The starting design is a nanobody (VHH) whose three CDR loops rest against helices and strands of the target, a winged helix-turn-helix domain-containing protein from Nonomuraea ferruginea. All structures and binding effects here are computed, not measured.

Target: MIDYSSGVPVYRQVAAAIRDDITAGRYRPGAWLPSESQLSQMYEVGRDTVREALAHLRAEGRITTVRKRGSMVATEPTREPHHVPGGARVITRMPTPDERRDPAFRS

Starting design: QVQLQESGGGLVQAGGSLRLSCKASGITLSKYDTTWYRQAPGKERELVALINPRGFTYTVDSVKGRFTISRDNVQNTVYLEMNNLKPEDTAVYYCNAYKYLSSIEYWGQGTQVTVSS

A model of the two together, with the target as the first chain:
């Protein structure tokens, strides 16, 4: 439910709701999310708000966007899953969109 | 000036392998969705594989298990490793860099892949 009085930007609330659905298994890795227009309808928000929410989820590494096909829930990163005996998993987190240390990014 | 330069195309026998390269200048590919597209004569251009800034990949079903996309951030280059090539893979392959929301987009000029027999 979107709370317009909370002080949290609406796109952040939409992103959180979608993230919760991914975490709960409602959208599984490799599955496609509902379309932007379906998400706009589901949450009763504009298309630009949905697009900002999806951009936020992309930056978190939760989804991959394929133009004209939609957004797909990302699979587990293969870069470095740590094997931990006894069933616990440790995943090296992907850098956030706030990654400040890209030395090639001076242009 | 932003440039995407594809290389690595050519003529290969069915069952063979090629590795395509897309080297960028003027942008950092790890900040973009980098996508390989292909276009066969008389057909529409189609997406083949994508790698996003976080390193996650998507590959269409028709080439899954045969093609692999990867990125080398030091070389600022995205690769498409193509194995077990088939005549239907014959096409011009294009590199595309796209930045979500800002709609900034760059295209390479393409590289020809021809798979005989």

Numbering is sequential along each chain, not by an antibody scheme. The binder's D33 (CDR1) and E105 (CDR3) form salt bridges with target R58 and R67, respectively. CDR2 reaches the target's strands and neighbouring loops, while CDR3 lies against a helix. Each round edits the binder and is compared with the baseline, the best design so far.

Round 1. What does Y100->M do in CDR3?

Result: It is predicted to be strongly deleterious. The tyrosine hydrogen-bonds to target E36 and packs against target L54, A55, R58 and T65. With methionine, no reliable pose emerges, suggesting that a flexible chain cannot replace the broad ring.

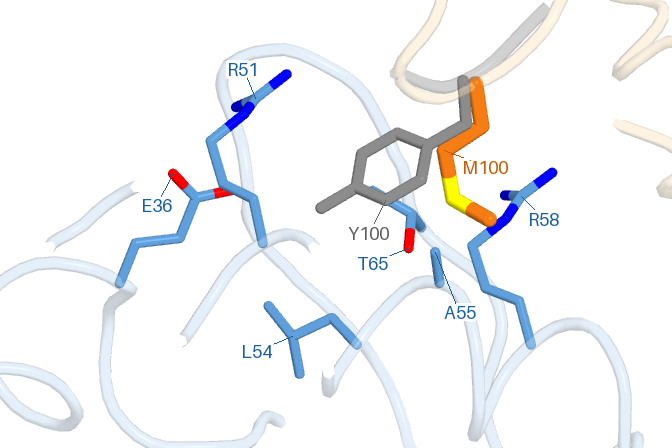
Y100->M on the baseline pose near target E36, L54, A55, R58 and T65, with the old side chain gray, the new orange and target residues blue. In every panel, a dashed line is a polar contact in that particular model; the text follows the consensus of the predictions, so the two can differ.

Round 2. How does Y58->H fare in CDR2?

Result: The prediction is strongly deleterious. The tyrosine lies against target W32, V66 and M72 and hydrogen-bonds to target R69. Histidine leaves the placement uncertain, perhaps because it is too small and polar for this hydrophobic patch.

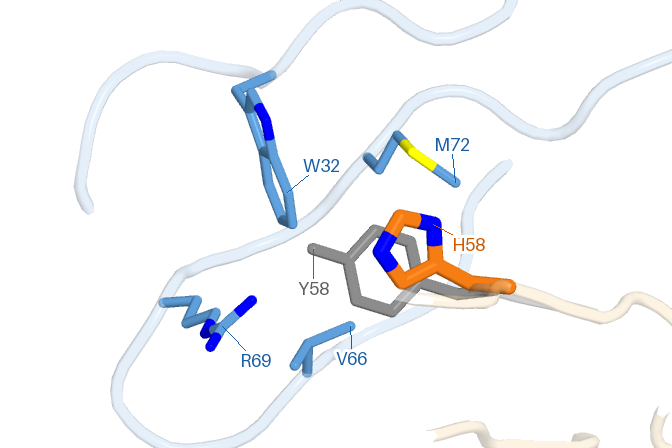
Y58->H on the baseline pose, with target W32, V66, R69 and M72.

Round 3. What follows from Y98->R in CDR3?

Result: A strongly deleterious effect is predicted. The tyrosine rests against target R67, and aromatic rings pair well with arginine. The variant has no dependable pose, plausibly because two positive charges would meet.

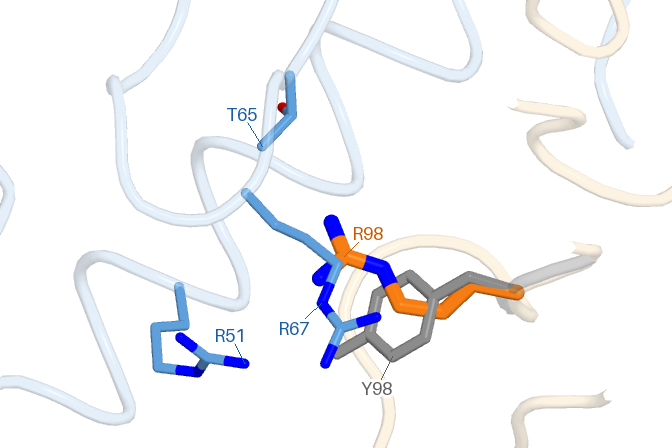
Y98->R on the baseline pose, with target R51, T65 and R67.

Round 4. What about D33->A in CDR1?

Result: This is predicted to be highly deleterious. Alanine cannot form the aspartate's salt bridge with target R58, which may be why the complex no longer settles.

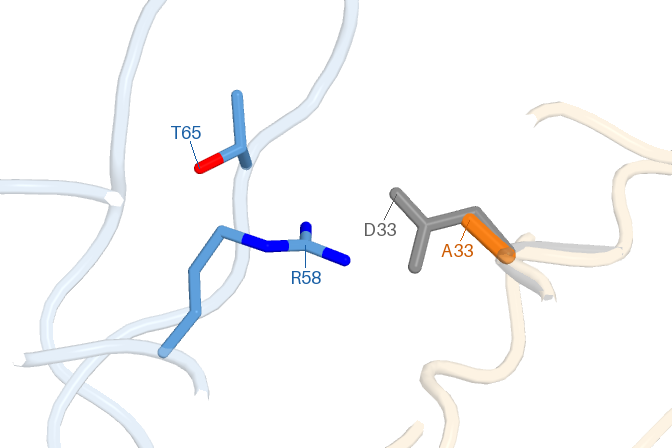
D33->A on the baseline pose, with target R58 and T65.

Round 5. How does D33->T compare with the baseline?

Result: It is predicted to be strongly deleterious. Threonine can hydrogen-bond but offers target R58 no charge, and the pose is unresolved. Both replacements point to a need for the carboxylate.

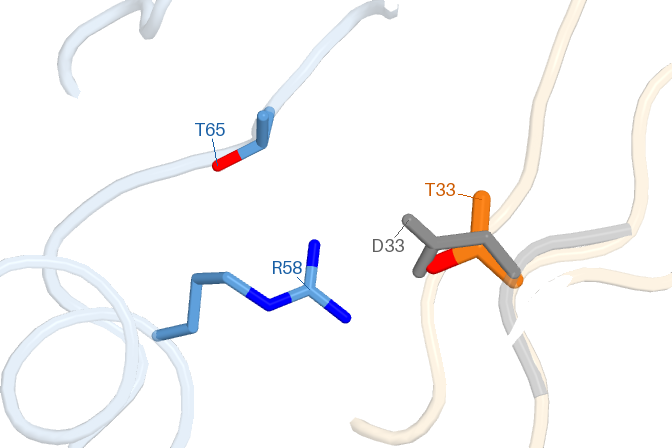
D33->T on the baseline pose, with target R58 and T65.

Round 6. What does G26->D do in CDR1?

Result: The computed effect is severely deleterious. The glycine has no consistent contact with the target, so contacts do not explain why the variant lacks a credible pose. The loop may need glycine's backbone freedom.

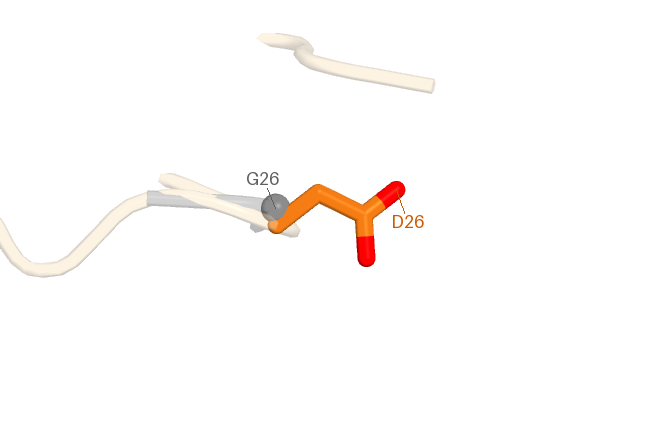
G26->D on the baseline pose, with no target residue close enough to draw.

Round 7. What comes of N96->L at the base of CDR3?

Result: It is predicted to be strongly deleterious. The asparagine only grazes target R67, yet with leucine the binder cannot be placed reliably. So faint a contact does not account for that.

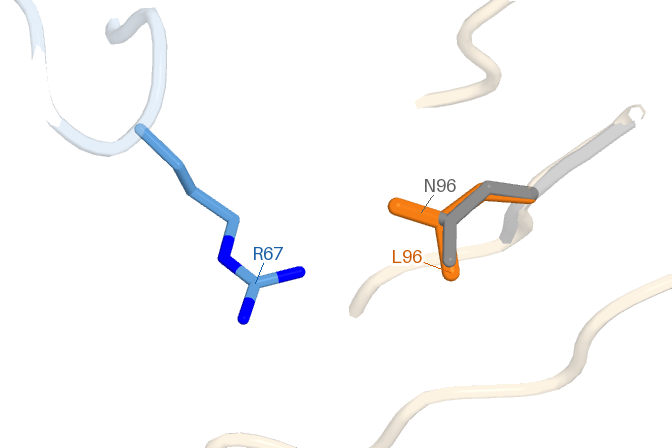
N96->L on the baseline pose, with target R67.

Round 8. How does L101->H fare in CDR3?

Result: The edit is predicted to be highly deleterious. Leucine sits against R51 and A55 on the target helix. Histidine yields no clear pose, and its polar ring may be a poor match for alanine and the arginine's hydrocarbon stem.

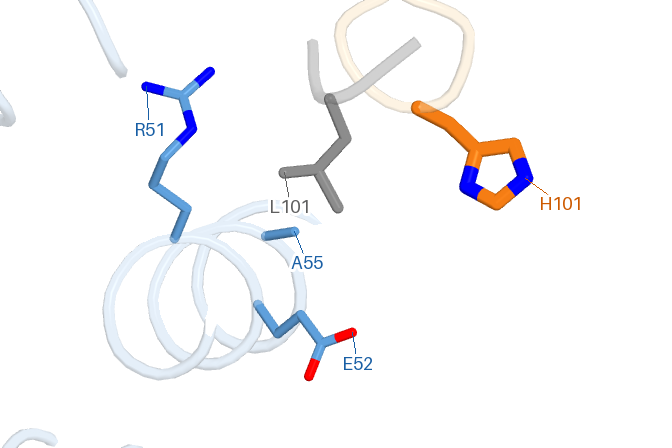
L101->H on the baseline pose, with target R51, E52 and A55.

Round 9. What does Y100->F do in CDR3?

Result: It is predicted to be beneficial and enters the baseline. The hydrogen bond to target E36 goes, but the pose shifts and the ring adds target R51 to its packing against L54, A55, R58 and T65. Taken with methionine, this suggests that the ring matters and the hydroxyl is dispensable.

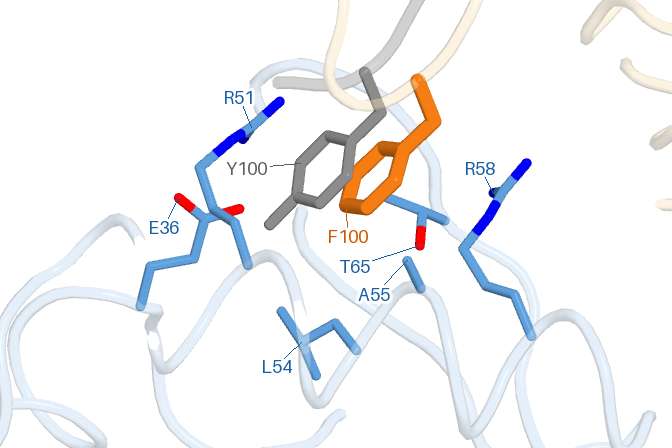
Y100->F, with target E36, R51, L54, A55, R58 and T65.

Round 10. What follows from L50->Q in CDR2?

Result: A strongly deleterious outcome is predicted. Leucine lightly brushes target T64, T65 and V66, and glutamine leaves the pose in doubt. These contacts explain little, though a polar amide may be costly to shield from water here.

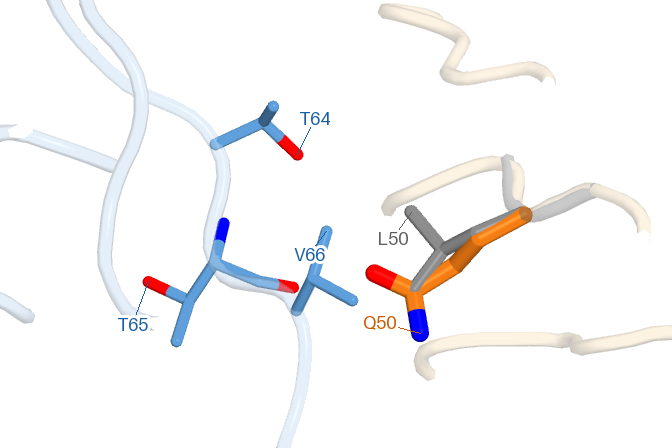
L50->Q on the baseline pose, with target T64, T65 and V66.

Round 11. What about F100->R in CDR3?

Result: This is predicted to be severely deleterious. The ring's packing partners include target R51 and R58, so arginine would bring positive charge close to two more. No trustworthy pose appears, again consistent with a preference for an aromatic ring.

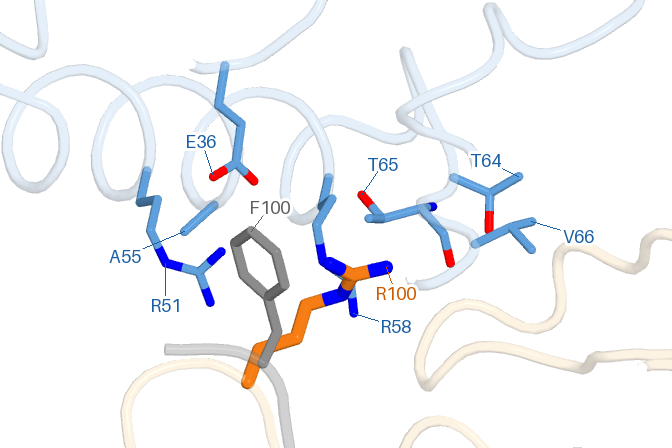
F100->R on the baseline pose, with target R51, A55, R58 and T65.

Round 12. How does R54->L fare in CDR2?

Result: The edit is predicted to be beneficial and joins F100 in the baseline. Arginine hydrogen-bonds to the backbone of target A59, whereas leucine, in a shifted pose, makes only glancing contact with target R58, A59, E60, G61 and R79. Those contacts hardly explain the gain, but an uncharged side chain may sit more easily among these mixed charges.

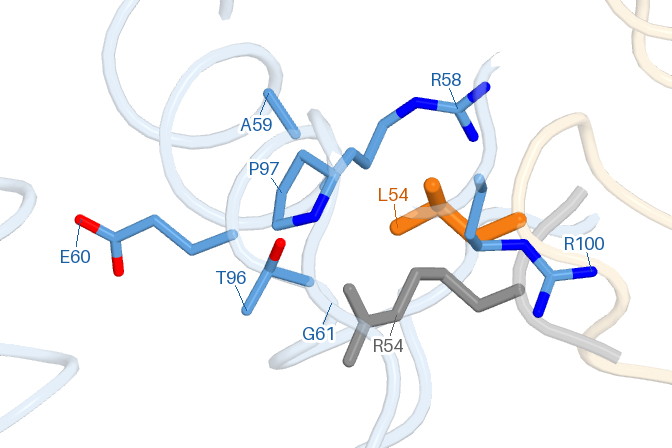
R54->L, with target R58, A59, E60 and G61.

Round 13. What does Y58->S do in CDR2?

Result: The prediction is strongly deleterious. Serine keeps a hydroxyl but is probably too short to reach target R69 or cover target W32, V66 and M72. As with histidine, the binder finds no settled position.

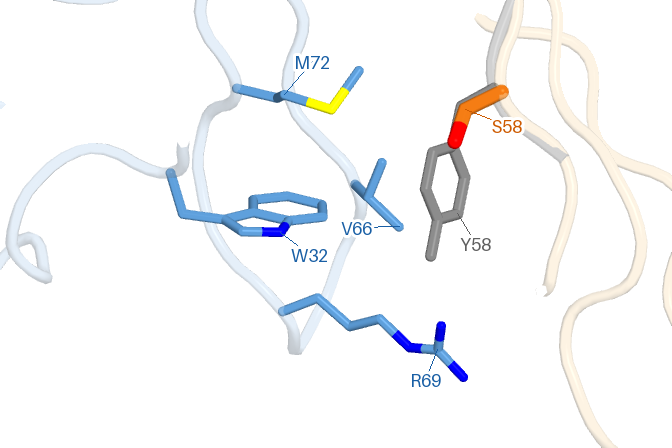
Y58->S on the baseline pose, with target W32, V66, R69 and M72.

Round 14. What comes of L54->E in CDR2?

Result: It is predicted to be highly deleterious. Leucine skims the end of the target helix, where glutamate would approach target E60 and backbone carbonyls. Repulsion could explain the lack of a convincing pose, despite the nearby arginines.

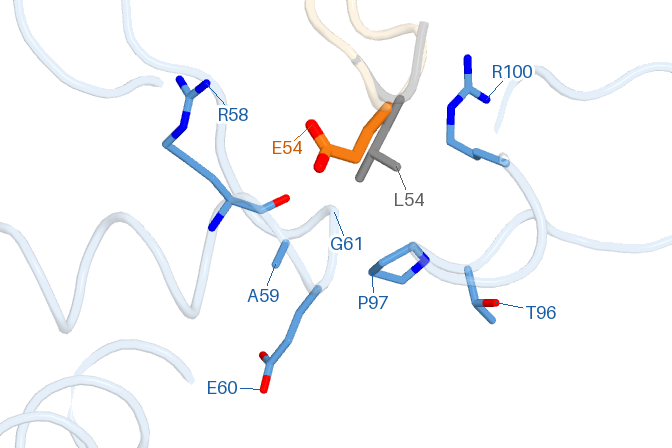
L54->E on the baseline pose, with target R58, A59, E60 and G61.

Round 15. How does N52->F fare in CDR2?

Result: A severely deleterious effect is predicted. Asparagine hydrogen-bonds to T64 on a target strand. Phenylalanine cannot make that bond and may crowd the strand, and its pose remains undetermined.

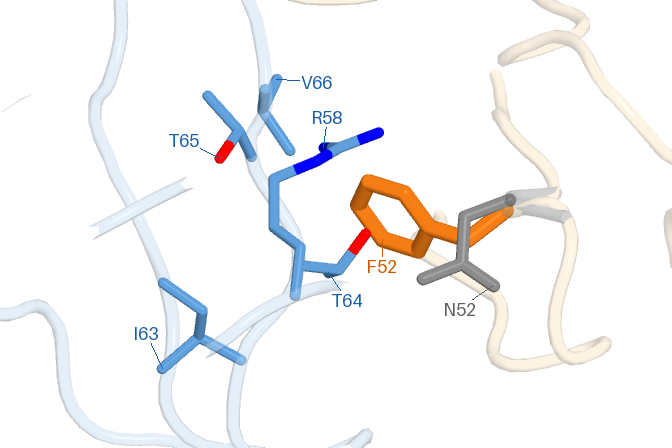
N52->F on the baseline pose, with target I63, T64, T65 and V66.

Round 16. What does L101->R do in CDR3?

Result: It is predicted to be strongly deleterious. Leucine's packing against target R51 and A55 gives way to no reliable arrangement. Arginine may repel R51, and together with histidine it suggests a preference for a nonpolar side chain.

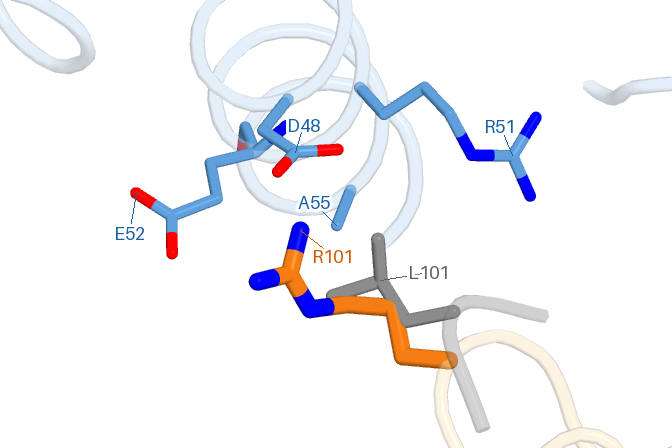
L101->R on the baseline pose, with target D48, R51, E52 and A55.

Round 17. What about L54->A in CDR2?

Result: This is predicted to be deleterious, though less so than glutamate. The pose shifts, and of leucine's light contacts alanine keeps only the one with target R58. The binder's F100 gains a backbone hydrogen bond to target R51, but the baseline stands. Leucine's bulk therefore seems to count, along with its lack of charge.

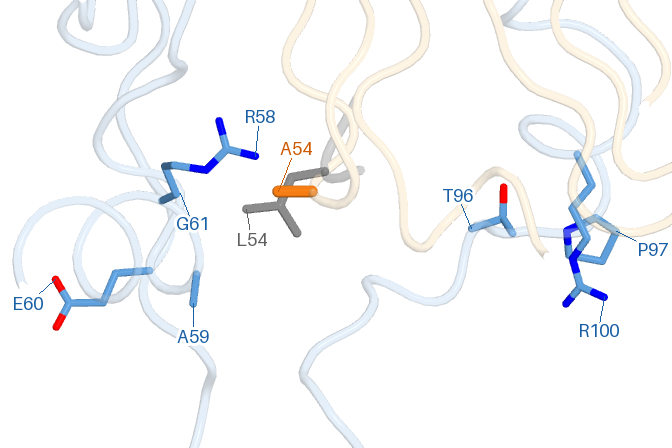
L54->A, with target R58, A59, E60 and G61.

The best design overall carries R54->L/Y100->F. It is predicted to be a large improvement on the start, with moderate confidence in the modelled interface.

Final design: QVQLQESGGGLVQAGGSLRLSCKASGITLSKYDTTWYRQAPGKERELVALINPLGFTYTVDSVKGRFTISRDNVQNTVYLEMNNLKPEDTAVYYCNAYKFLSSIEYWGQGTQVTVSS

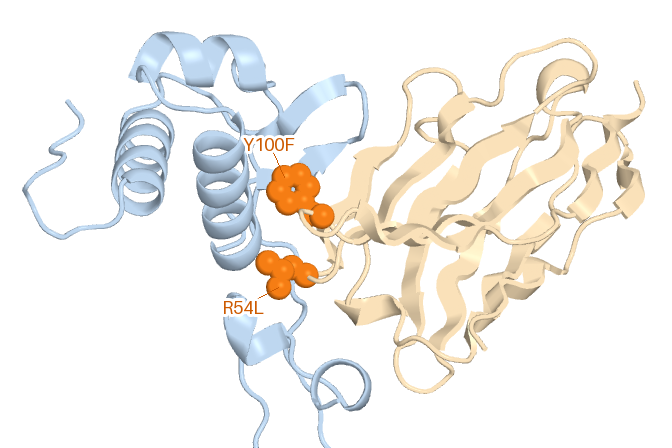
The final complex, with the target pale blue, the binder pale orange and the side chains changed by R54->L/Y100->F as orange spheres.

Against the target helix bearing R51, A55 and R58, the predictions favor an aromatic ring at binder position 100, preferably phenylalanine, with leucine at 101 and a negative charge at 33. At the helix's end, they favor an uncharged, moderately bulky side chain such as leucine at binder position 54.

Along the strands and loops, they favor binder N52 for its hydrogen bond to target T64, binder Y58 over target W32, V66 and M72 and bonded to R69, and binder Y98 against target R67. The binder's F56 packs against target T64, M72 and A74, and its E105 pairs with target R67, although neither position was varied.

The predictions argue against adding positive charge beside the target's arginines, removing the binder's charge at 33, shrinking its ring at 58 or putting bulk at 52. They also favor keeping binder G26, L50 and N96, where the edits tried are strongly deleterious despite little or no contact with the target.